# Editing a nanobody against a prophage regulatory protein

The target is a prophage regulatory protein from Alphaproteobacteria: MQILMKTPDVCAATGMKRPTLYEHMAKGLFPRPIKLGPKLATWPQAEVARMNAARIAGKDEEEIKALVVALTSERKNCV

The starting nanobody, numbered sequentially along its chain: QVQLVETGGGLVQAGGSLRLSCAASGRAFDLLIMAWFRQAPGTEREFVALIDSGGGTHYADSVKGRFVISRDNDKNMAYLQMNSLKSEDTAIYYCGADPFGGDYEKYSPSNIDYWGQGTQVTVSS

Predicted complex (target, then binder):
């Protein structure tokens, strides 16, 4: 079952504060959110876990960018 | 890091109009919720208007029908068109940016991660 995490949960899970999370999204180093409403950003828990795992494994910047593209593309396969 | 610079403030007679501009530096402007707040002397900073990343707008009741917020993502700009100005609109107007949003019943200064330095608007009677 896929849980959609709000910003505070993502920050807690990744160790990033809000400005850092925003900068990573802007650089393609973290997936952009799924907006559930005009003022509500969320992320699939599995994507956050995959990003953490890649960082733990020591993936370089280009590998992280490629993972972000892949995760975003995989969203179309849910349901 | 986002830097915000407001322009377009000044002195105007009641019933007049002003257009405020907010230039944003940095990447991914399209992710930001852009908002205008204002602060009169001796008061707290109060919400005026916001425009979300998809172009949806929301206004404080005191400005509905008189103010129009807009954005230009190609130029990294947000705008506040202020019409039918009243003396009660006199304040320092601040541009703010919120990259994430939240489930807010009421939008407040605590929702804003990045602030401009403000521009004075003075409405003479």
């Amino acid at each position: 079952m896929q849980i959609l995490m709000k910003t505070p949960d993502v920050c807690a899970a990744t160790g990033m504060k809000r400005p850092t999370l925003y900068e990573h999204m802007a650089k393609g180093l973290f997936p952009r959110p799924i907006k559930l409403g005009p003022k509500l950003a969320t992320w699939p828990q599995a994507e956050v876990a995959r990003m953490n795992a890649a960082r733990i494994a020591g993936k370089d910047e280009e590998e992280i960018k490629a993972l972000v593209v892949a995760l975003t593309s995989e969203r179309k396969n849910c349901v | 890091q986002v830097q915000l610079v407001e322009t377009g403030g000044g002195l105007v007679q009641a019933g007049g109009s002003l257009r405020l501009s907010c230039a944003a530096s940095g990447r991914a402007f399209d992710l930001l919720i852009m908002a205008w707040f204002r602060q009169a002397p001796g008061t707290e900073r109060e919400f005026v208007a916001l425009i979300d990343s998809g172009g949806g707008t929301h206004y404080a009741d005191s400005v509905k029908g008189r103010f129009v917020i807009s954005r230009d993502n190609d130029k990294n700009m947000a705008y506040l068109q202020m019409n039918s100005l009243k003396s009660e609109d006199t304040a320092i107007y601040y541009c703010g940016a919120d990259p994430f949003g939240g489930d807010y019943e009421k939008y407040s200064p605590s929702n804003i991660d990045y602030w401009g330095q403000g521009t004075q608007v003075t409405v003479s009677s």

All structures and binding outcomes here come from computation, not experimental measurement.

## R27E, D30T and L32D

In the binder's CDR1, Arg27 lies against the target's like-charged Lys27 and hydrogen-bonds to Tyr22 through its backbone. Asp30 forms a salt bridge with target Arg32, and Leu32 rests on target Tyr22. These edits yield a looser predicted binder, with no reliable placement. Losing a salt bridge and putting a carboxylate against an aromatic ring may outweigh any relief of repulsion.

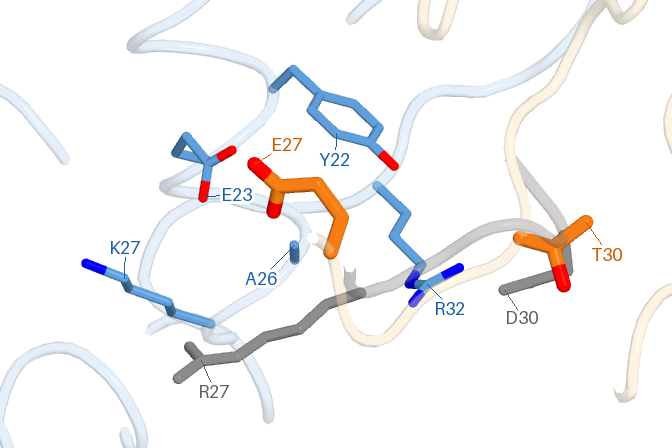
R27E and D30T laid onto the earlier pose near target Tyr22, Lys27 and Arg32, with old side chains gray, new ones orange and target residues blue. Only one of the repeated predictions is pictured each time, with dashes for its possible hydrogen bonds; a bond that most other predictions lack is treated as absent in the text.

## P99F

Pro99, in the binder's CDR3, sits against the target's helical Tyr22. Against the best design so far, still the starting one, P99F likely loses on predicted binding. Its pose is uncertain; perhaps the loop, as it stands, cannot accommodate the larger ring.

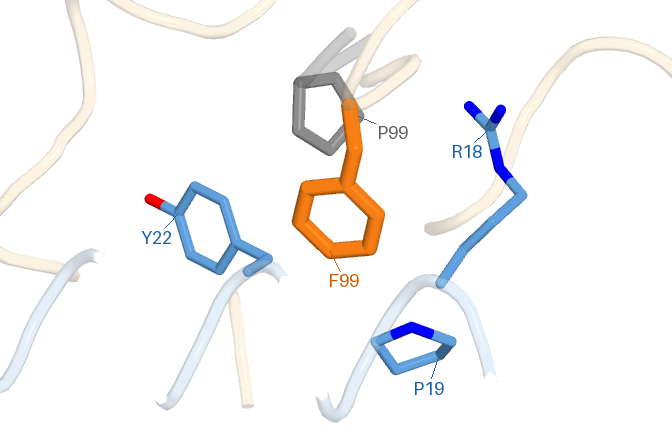
P99F near target Arg18, Pro19 and Tyr22.

## L50K, P99G and F100Y

Binder Leu50, in CDR2, grazes target Lys39, while Pro99 touches target Tyr22. Binder Phe100 nestles among the target's Thr7, Arg18, Leu21, Tyr22, Met25 and Trp43, pairing backbones with Ala41. The combination likely disfavors complex formation, and no dependable pose emerges. A lysine beside a lysine, a floppier loop and a hydroxyl in a largely nonpolar pocket could each contribute.

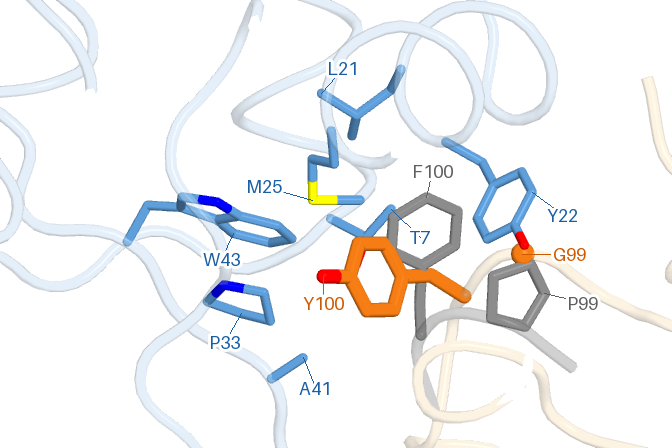
F100Y and P99G near target Leu21, Tyr22, Met25 and Trp43.

## L31I, D52T, F100Y and Y114M

Binder Leu31 contacts the target's Tyr22, Met25 and Arg32, and binder Asp52 meets target Pro38. Phe100 occupies its pocket, while binder Tyr114 skims target Pro19 and Tyr22. This set yields a looser predicted binder that cannot be placed with confidence. F100Y is again suspect, but is never tested alone.

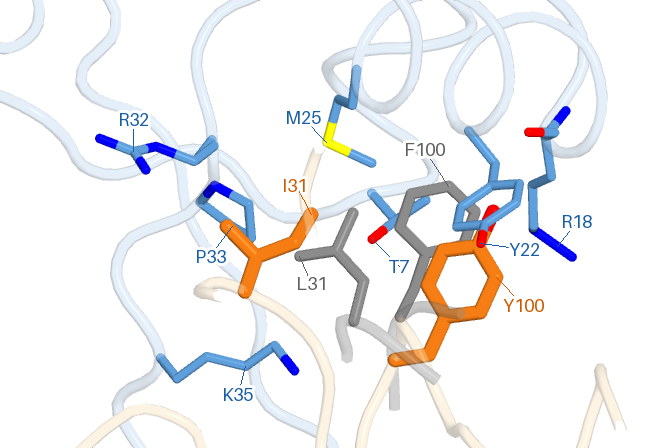
F100Y and L31I near target Arg18, Tyr22, Met25 and Arg32.

## G101R, Y107P, D113I and Y114H

Within the binder's CDR3, Gly101 grazes target Lys39, Tyr107 leans on that lysine, Asp113 pairs with target Arg18, and Tyr114 lies at the rim. Against the best design so far, this variant likely loses on predicted binding. Its placement is unresolved, but removing an acid and adding an arginine plausibly suits this basic surface poorly.

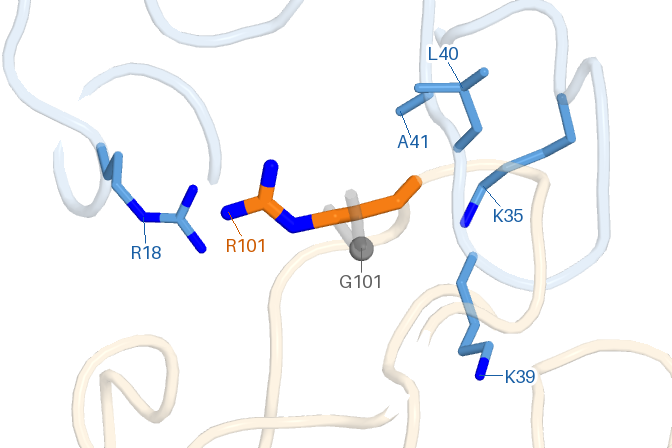
G101R laid onto the earlier pose near target Arg18, Lys39 and Ala41.

## S53W, G54W and H58E

The binder's CDR2 contributes little at these positions: Ser53 brushes target Lys35, and Gly54 and His58 have no lasting contacts. The edits are predicted to favor complex formation strongly, and all are carried forward.

Trp53 now spreads over the target's Lys35 and Pro38 through Ala41, while Trp54 covers Lys35, Gly37 and Pro38. Glu58 forms a salt bridge with target Lys39. Broad indole rings suit proline, exposed backbone and the aliphatic stems of lysines, which probably outweighs the lost backbone bond between binder Phe100 and target Ala41.

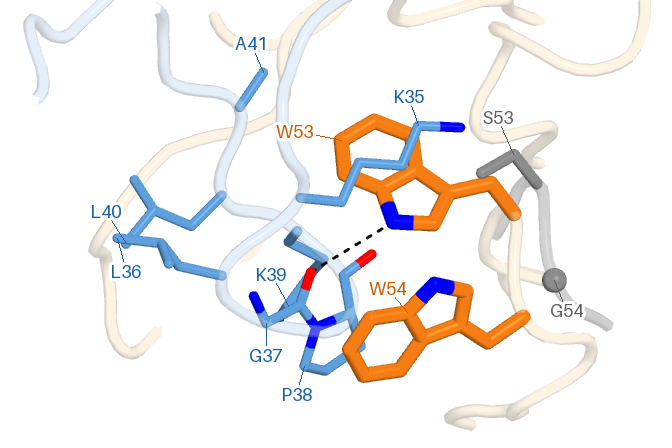
S53W and G54W beside the target stretch from Lys35 to Ala41.

## F29R, I33V, E58R and Y107D

Binder Phe29 lightly touches target Tyr22. Binder Ile33 packs against target Lys39, Glu58 pairs with its charge, and Tyr107 now only grazes it. These edits yield a much looser predicted binder, without a trustworthy pose. Reversing the charge beside that lysine is one plausible cause.

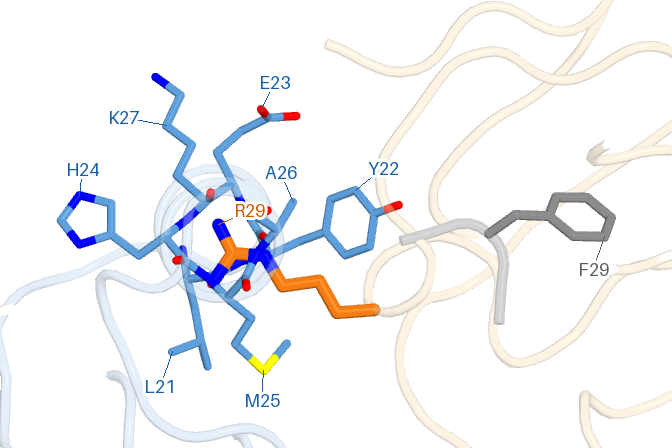
F29R laid onto the earlier pose near target Tyr22, Met25 and Lys27.

## W53S, W54G and E58Y

The binder's two new tryptophans cover the target's strand and turn around Pro38, with Glu58 holding target Lys39. Against the best design so far, this variant likely loses heavily on predicted binding. Ser53 merely brushes target Lys35, and Gly54 and Tyr58 find no stable partner. That supports the value of the CDR2 trio without separating its members.

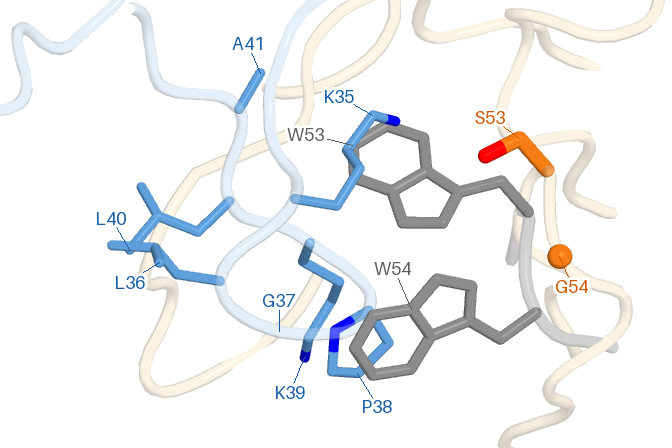
W53S and W54G beside target Lys35, Gly37, Pro38 and Lys39.

## L32F, W53T and D103Y

Binder Leu32 rests on target Tyr22, Trp53 spans the turn, and binder Asp103 just reaches target Lys6. The set is predicted to disfavor complex formation strongly, and its pose is unreliable. Threonine cannot cover what an indole does, though the other edits may share the blame.

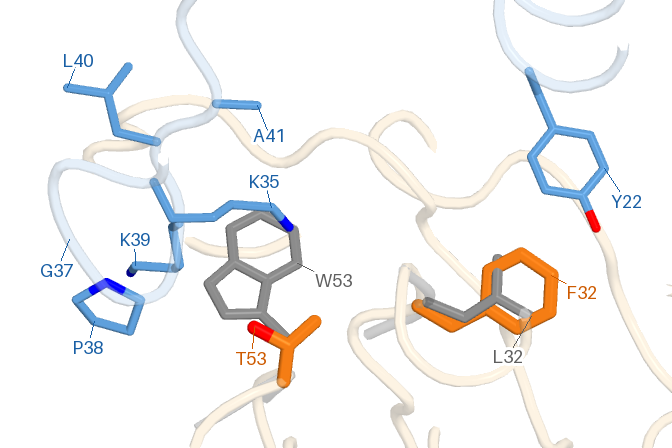
W53T and L32F near target Tyr22, Lys35, Pro38 and Lys39.

## L31I, D52E and F100A

Binder Leu31 touches the target's Tyr22, Met25, Arg32 and, by now, Pro33. Binder Asp52 meets target Pro38, and Phe100 fills the pocket. These edits yield a looser predicted binder.

Ile31 keeps only the target's Tyr22 and Met25, and Ala100 only its Thr7. Glu52 gains a hydrogen bond to the backbone of target Lys39, but binder Trp53 slips off target Pro38 and Lys39. The emptied pocket and lost packing probably cost more than the new polar contacts return.

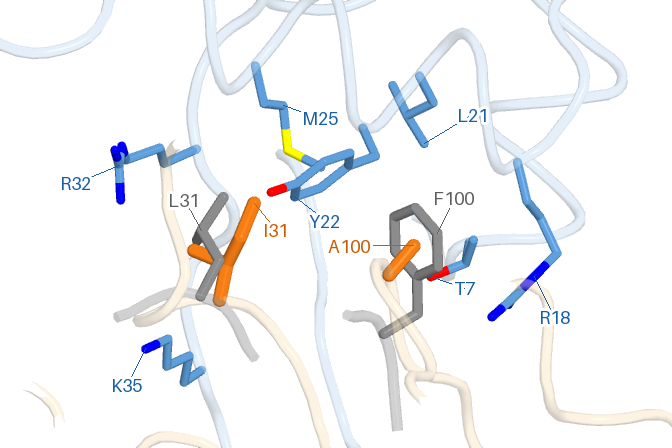
F100A and L31I near target Thr7, Leu21, Tyr22 and Met25.

## A28V, Y107R and Y114F

Binder Ala28 touches target Ala26 and hydrogen-bonds through its backbone to target Tyr22. Binder Tyr107 skims target Lys39, and Tyr114 now rests on target Tyr22. Against the best design so far, this variant likely loses on predicted binding.

Val28 packs against target Tyr22 and Ala26 but loses the hydrogen bond, Arg107 has no lasting partner, and Phe114 keeps its contact. Binder Leu31 leaves target Tyr22, while Asp30 gains a salt bridge to target Lys35. These mixed changes do not clearly explain the loss.

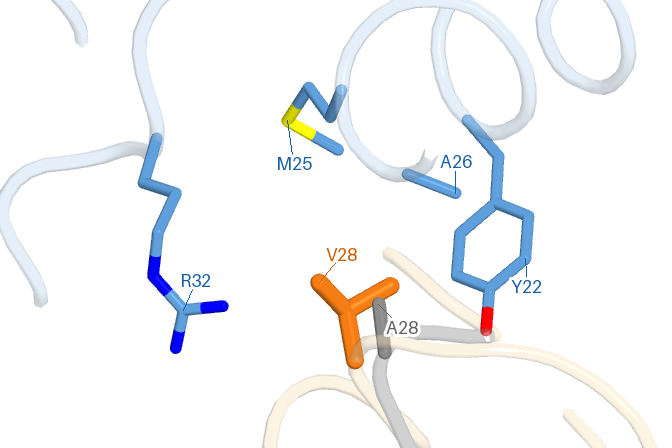
A28V near target Tyr22, Met25 and Ala26.

## A28L, L50Y, F100L and K106Y

Binder Ala28 sits by the target's Tyr22 and Ala26, Leu50 grazes target Lys39, Phe100 fills the pocket, and Lys106 has no steady contact. Together the edits are predicted to favor complex formation, and all are kept.

Leu28 retains the backbone bond and reaches the target's Tyr22, Met25, Ala26 and Arg32. Tyr50 hydrogen-bonds to target Lys39, while Tyr106 stays unengaged. Leu100 preserves most pocket contacts, and the backbones of binder Pro99 and Gly101 now bond to target Arg18. Leucine may fill the pocket while letting the loop settle, although no single edit can be credited.

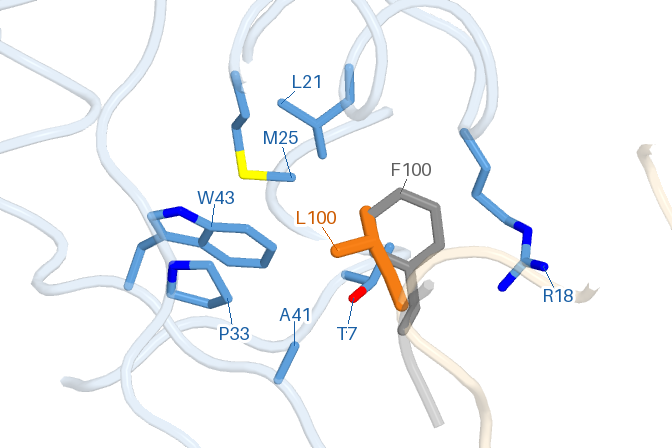
F100L among target Thr7, Leu21, Met25, Ala41 and Trp43.

## P99F, now beside Leu100

Binder Pro99 rests on target Tyr22, with its backbone bonded to target Arg18. Applied to this binder, P99F yields a tighter predicted complex and is carried forward.

Phe99 keeps both contacts and adds target Leu21, although binder Leu28 loses its backbone bond. The same edit hurt in the starting design, so context matters. Perhaps the smaller Leu100 leaves room for the ring, though other positions have changed too.

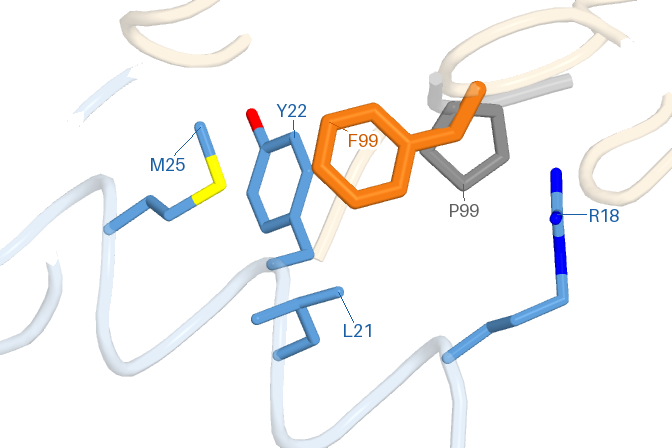
P99F near target Arg18, Leu21, Tyr22 and Met25.

## F99Y

Binder Phe99 lies against the target's Leu21 and Tyr22, with its backbone bonded to Arg18. Against the best design so far, F99Y likely loses on predicted binding by a wide margin.

Tyr99 keeps the other contacts but leaves target Leu21, and binder Trp53 loses a hydrogen bond to the backbone of target Gly37. Only a hydroxyl has been added, suggesting that this nonpolar spot cannot house it without shifting the interface.

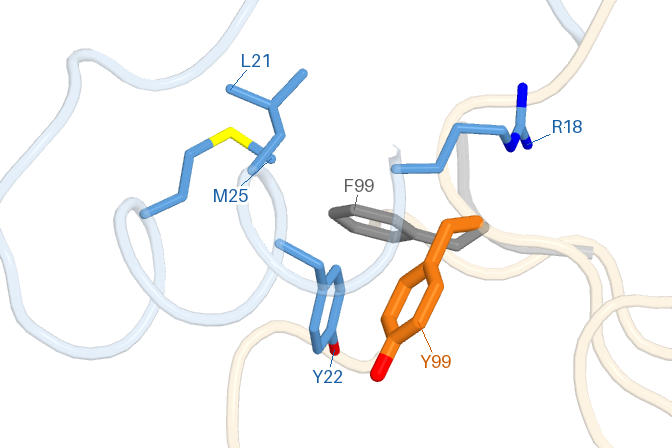
F99Y near target Arg18, Leu21, Tyr22 and Met25.

## L28P, I33L, W53T and F99P

Binder Leu28 and Phe99 press on the target helix bearing Tyr22, and Ile33 touches target Lys39. Binder Trp53 covers the turn, bonding to the backbone of target Gly37 and Pro38. The edits are predicted to disfavor complex formation strongly, leaving no credible pose. Stripping large side chains from both patches at once is the probable reason.

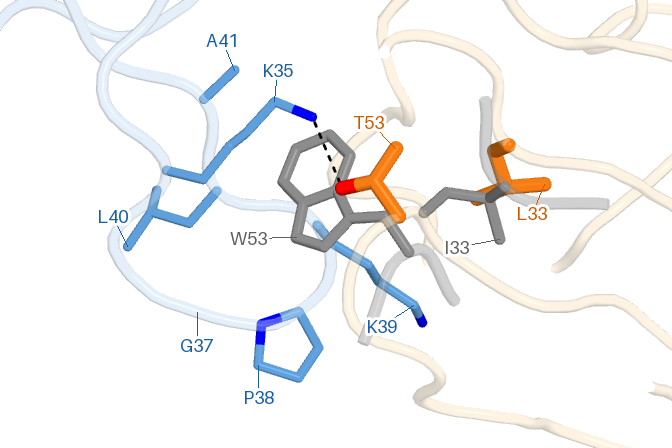
W53T and I33L near target Gly37, Pro38 and Lys39.

## D52G, G102P and Y107I

Binder Asp52 touches target Pro38, Gly102 pairs backbones with target Lys39, and Tyr107 grazes that lysine. These edits yield a much looser predicted binder.

None of the replacements holds a contact, and binder Ile33 and Tyr50 also leave target Lys39. Proline has no amide hydrogen and restricts the backbone, so it may disrupt the pairing, though its effect is not isolated.

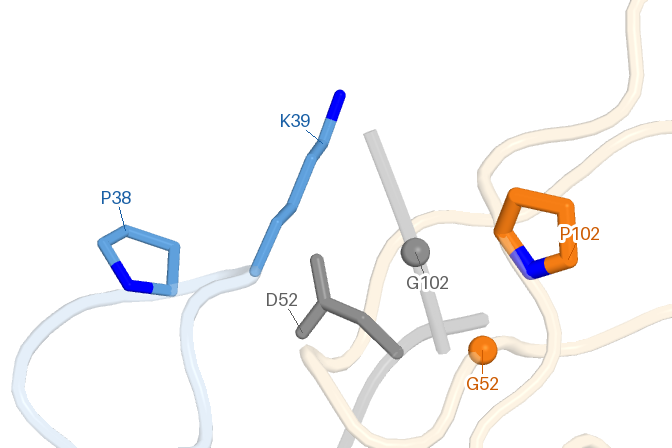
D52G and G102P near target Pro38 and Lys39.

## What the target wants from a binder

The best design overall carries A28L, L50Y, S53W, G54W, H58E, P99F, F100L and K106Y. It has a confidently modelled interface and is predicted to bind far better than the start: QVQLVETGGGLVQAGGSLRLSCAASGRLFDLLIMAWFRQAPGTEREFVAYIDWWGGTEYADSVKGRFVISRDNDKNMAYLQMNSLKSEDTAIYYCGADFLGGDYEYYSPSNIDYWGQGTQVTVSS

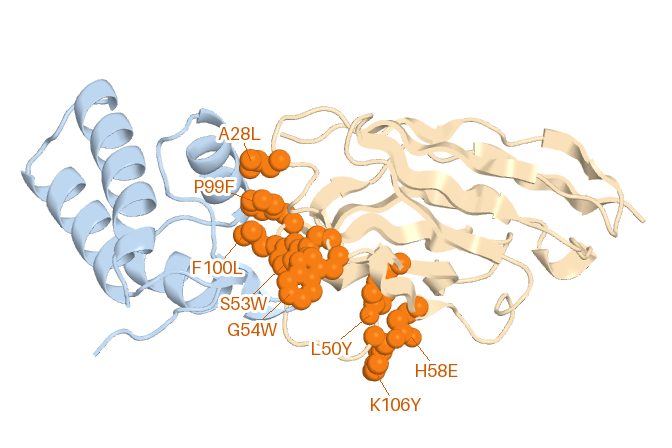
The final complex, with the target pale blue, the binder pale orange and side chains that differ from the start as orange spheres.

The predictions favor covering two target patches. The strand and turn from Lys35 to Ala41 suit broad aromatics at binder positions 53 and 54, with Ile33, Tyr50 and the Gly102 backbone holding target Lys39. The target's helical face and adjoining pocket, including Leu21, Tyr22, Met25 and Trp43, suit nonpolar side chains: binder Leu28, Leu100 and, in that setting, Phe99.

Around these patches, the models favor acids facing the target's basic residues: binder Asp30 with Arg32 and Lys35, Asp98 and Asp113 with Arg18, and Asp103 with Lys6. Binder Glu58 and Tyr106 arrive in improved variants but show no contact in the final model.

The clearest thing to avoid is a hydroxyl on the ring at binder position 99. On evidence from combined edits, the predictions also disfavor small residues at 53, alanine or tyrosine at 100, proline at 102, and added positive charge near this already basic surface.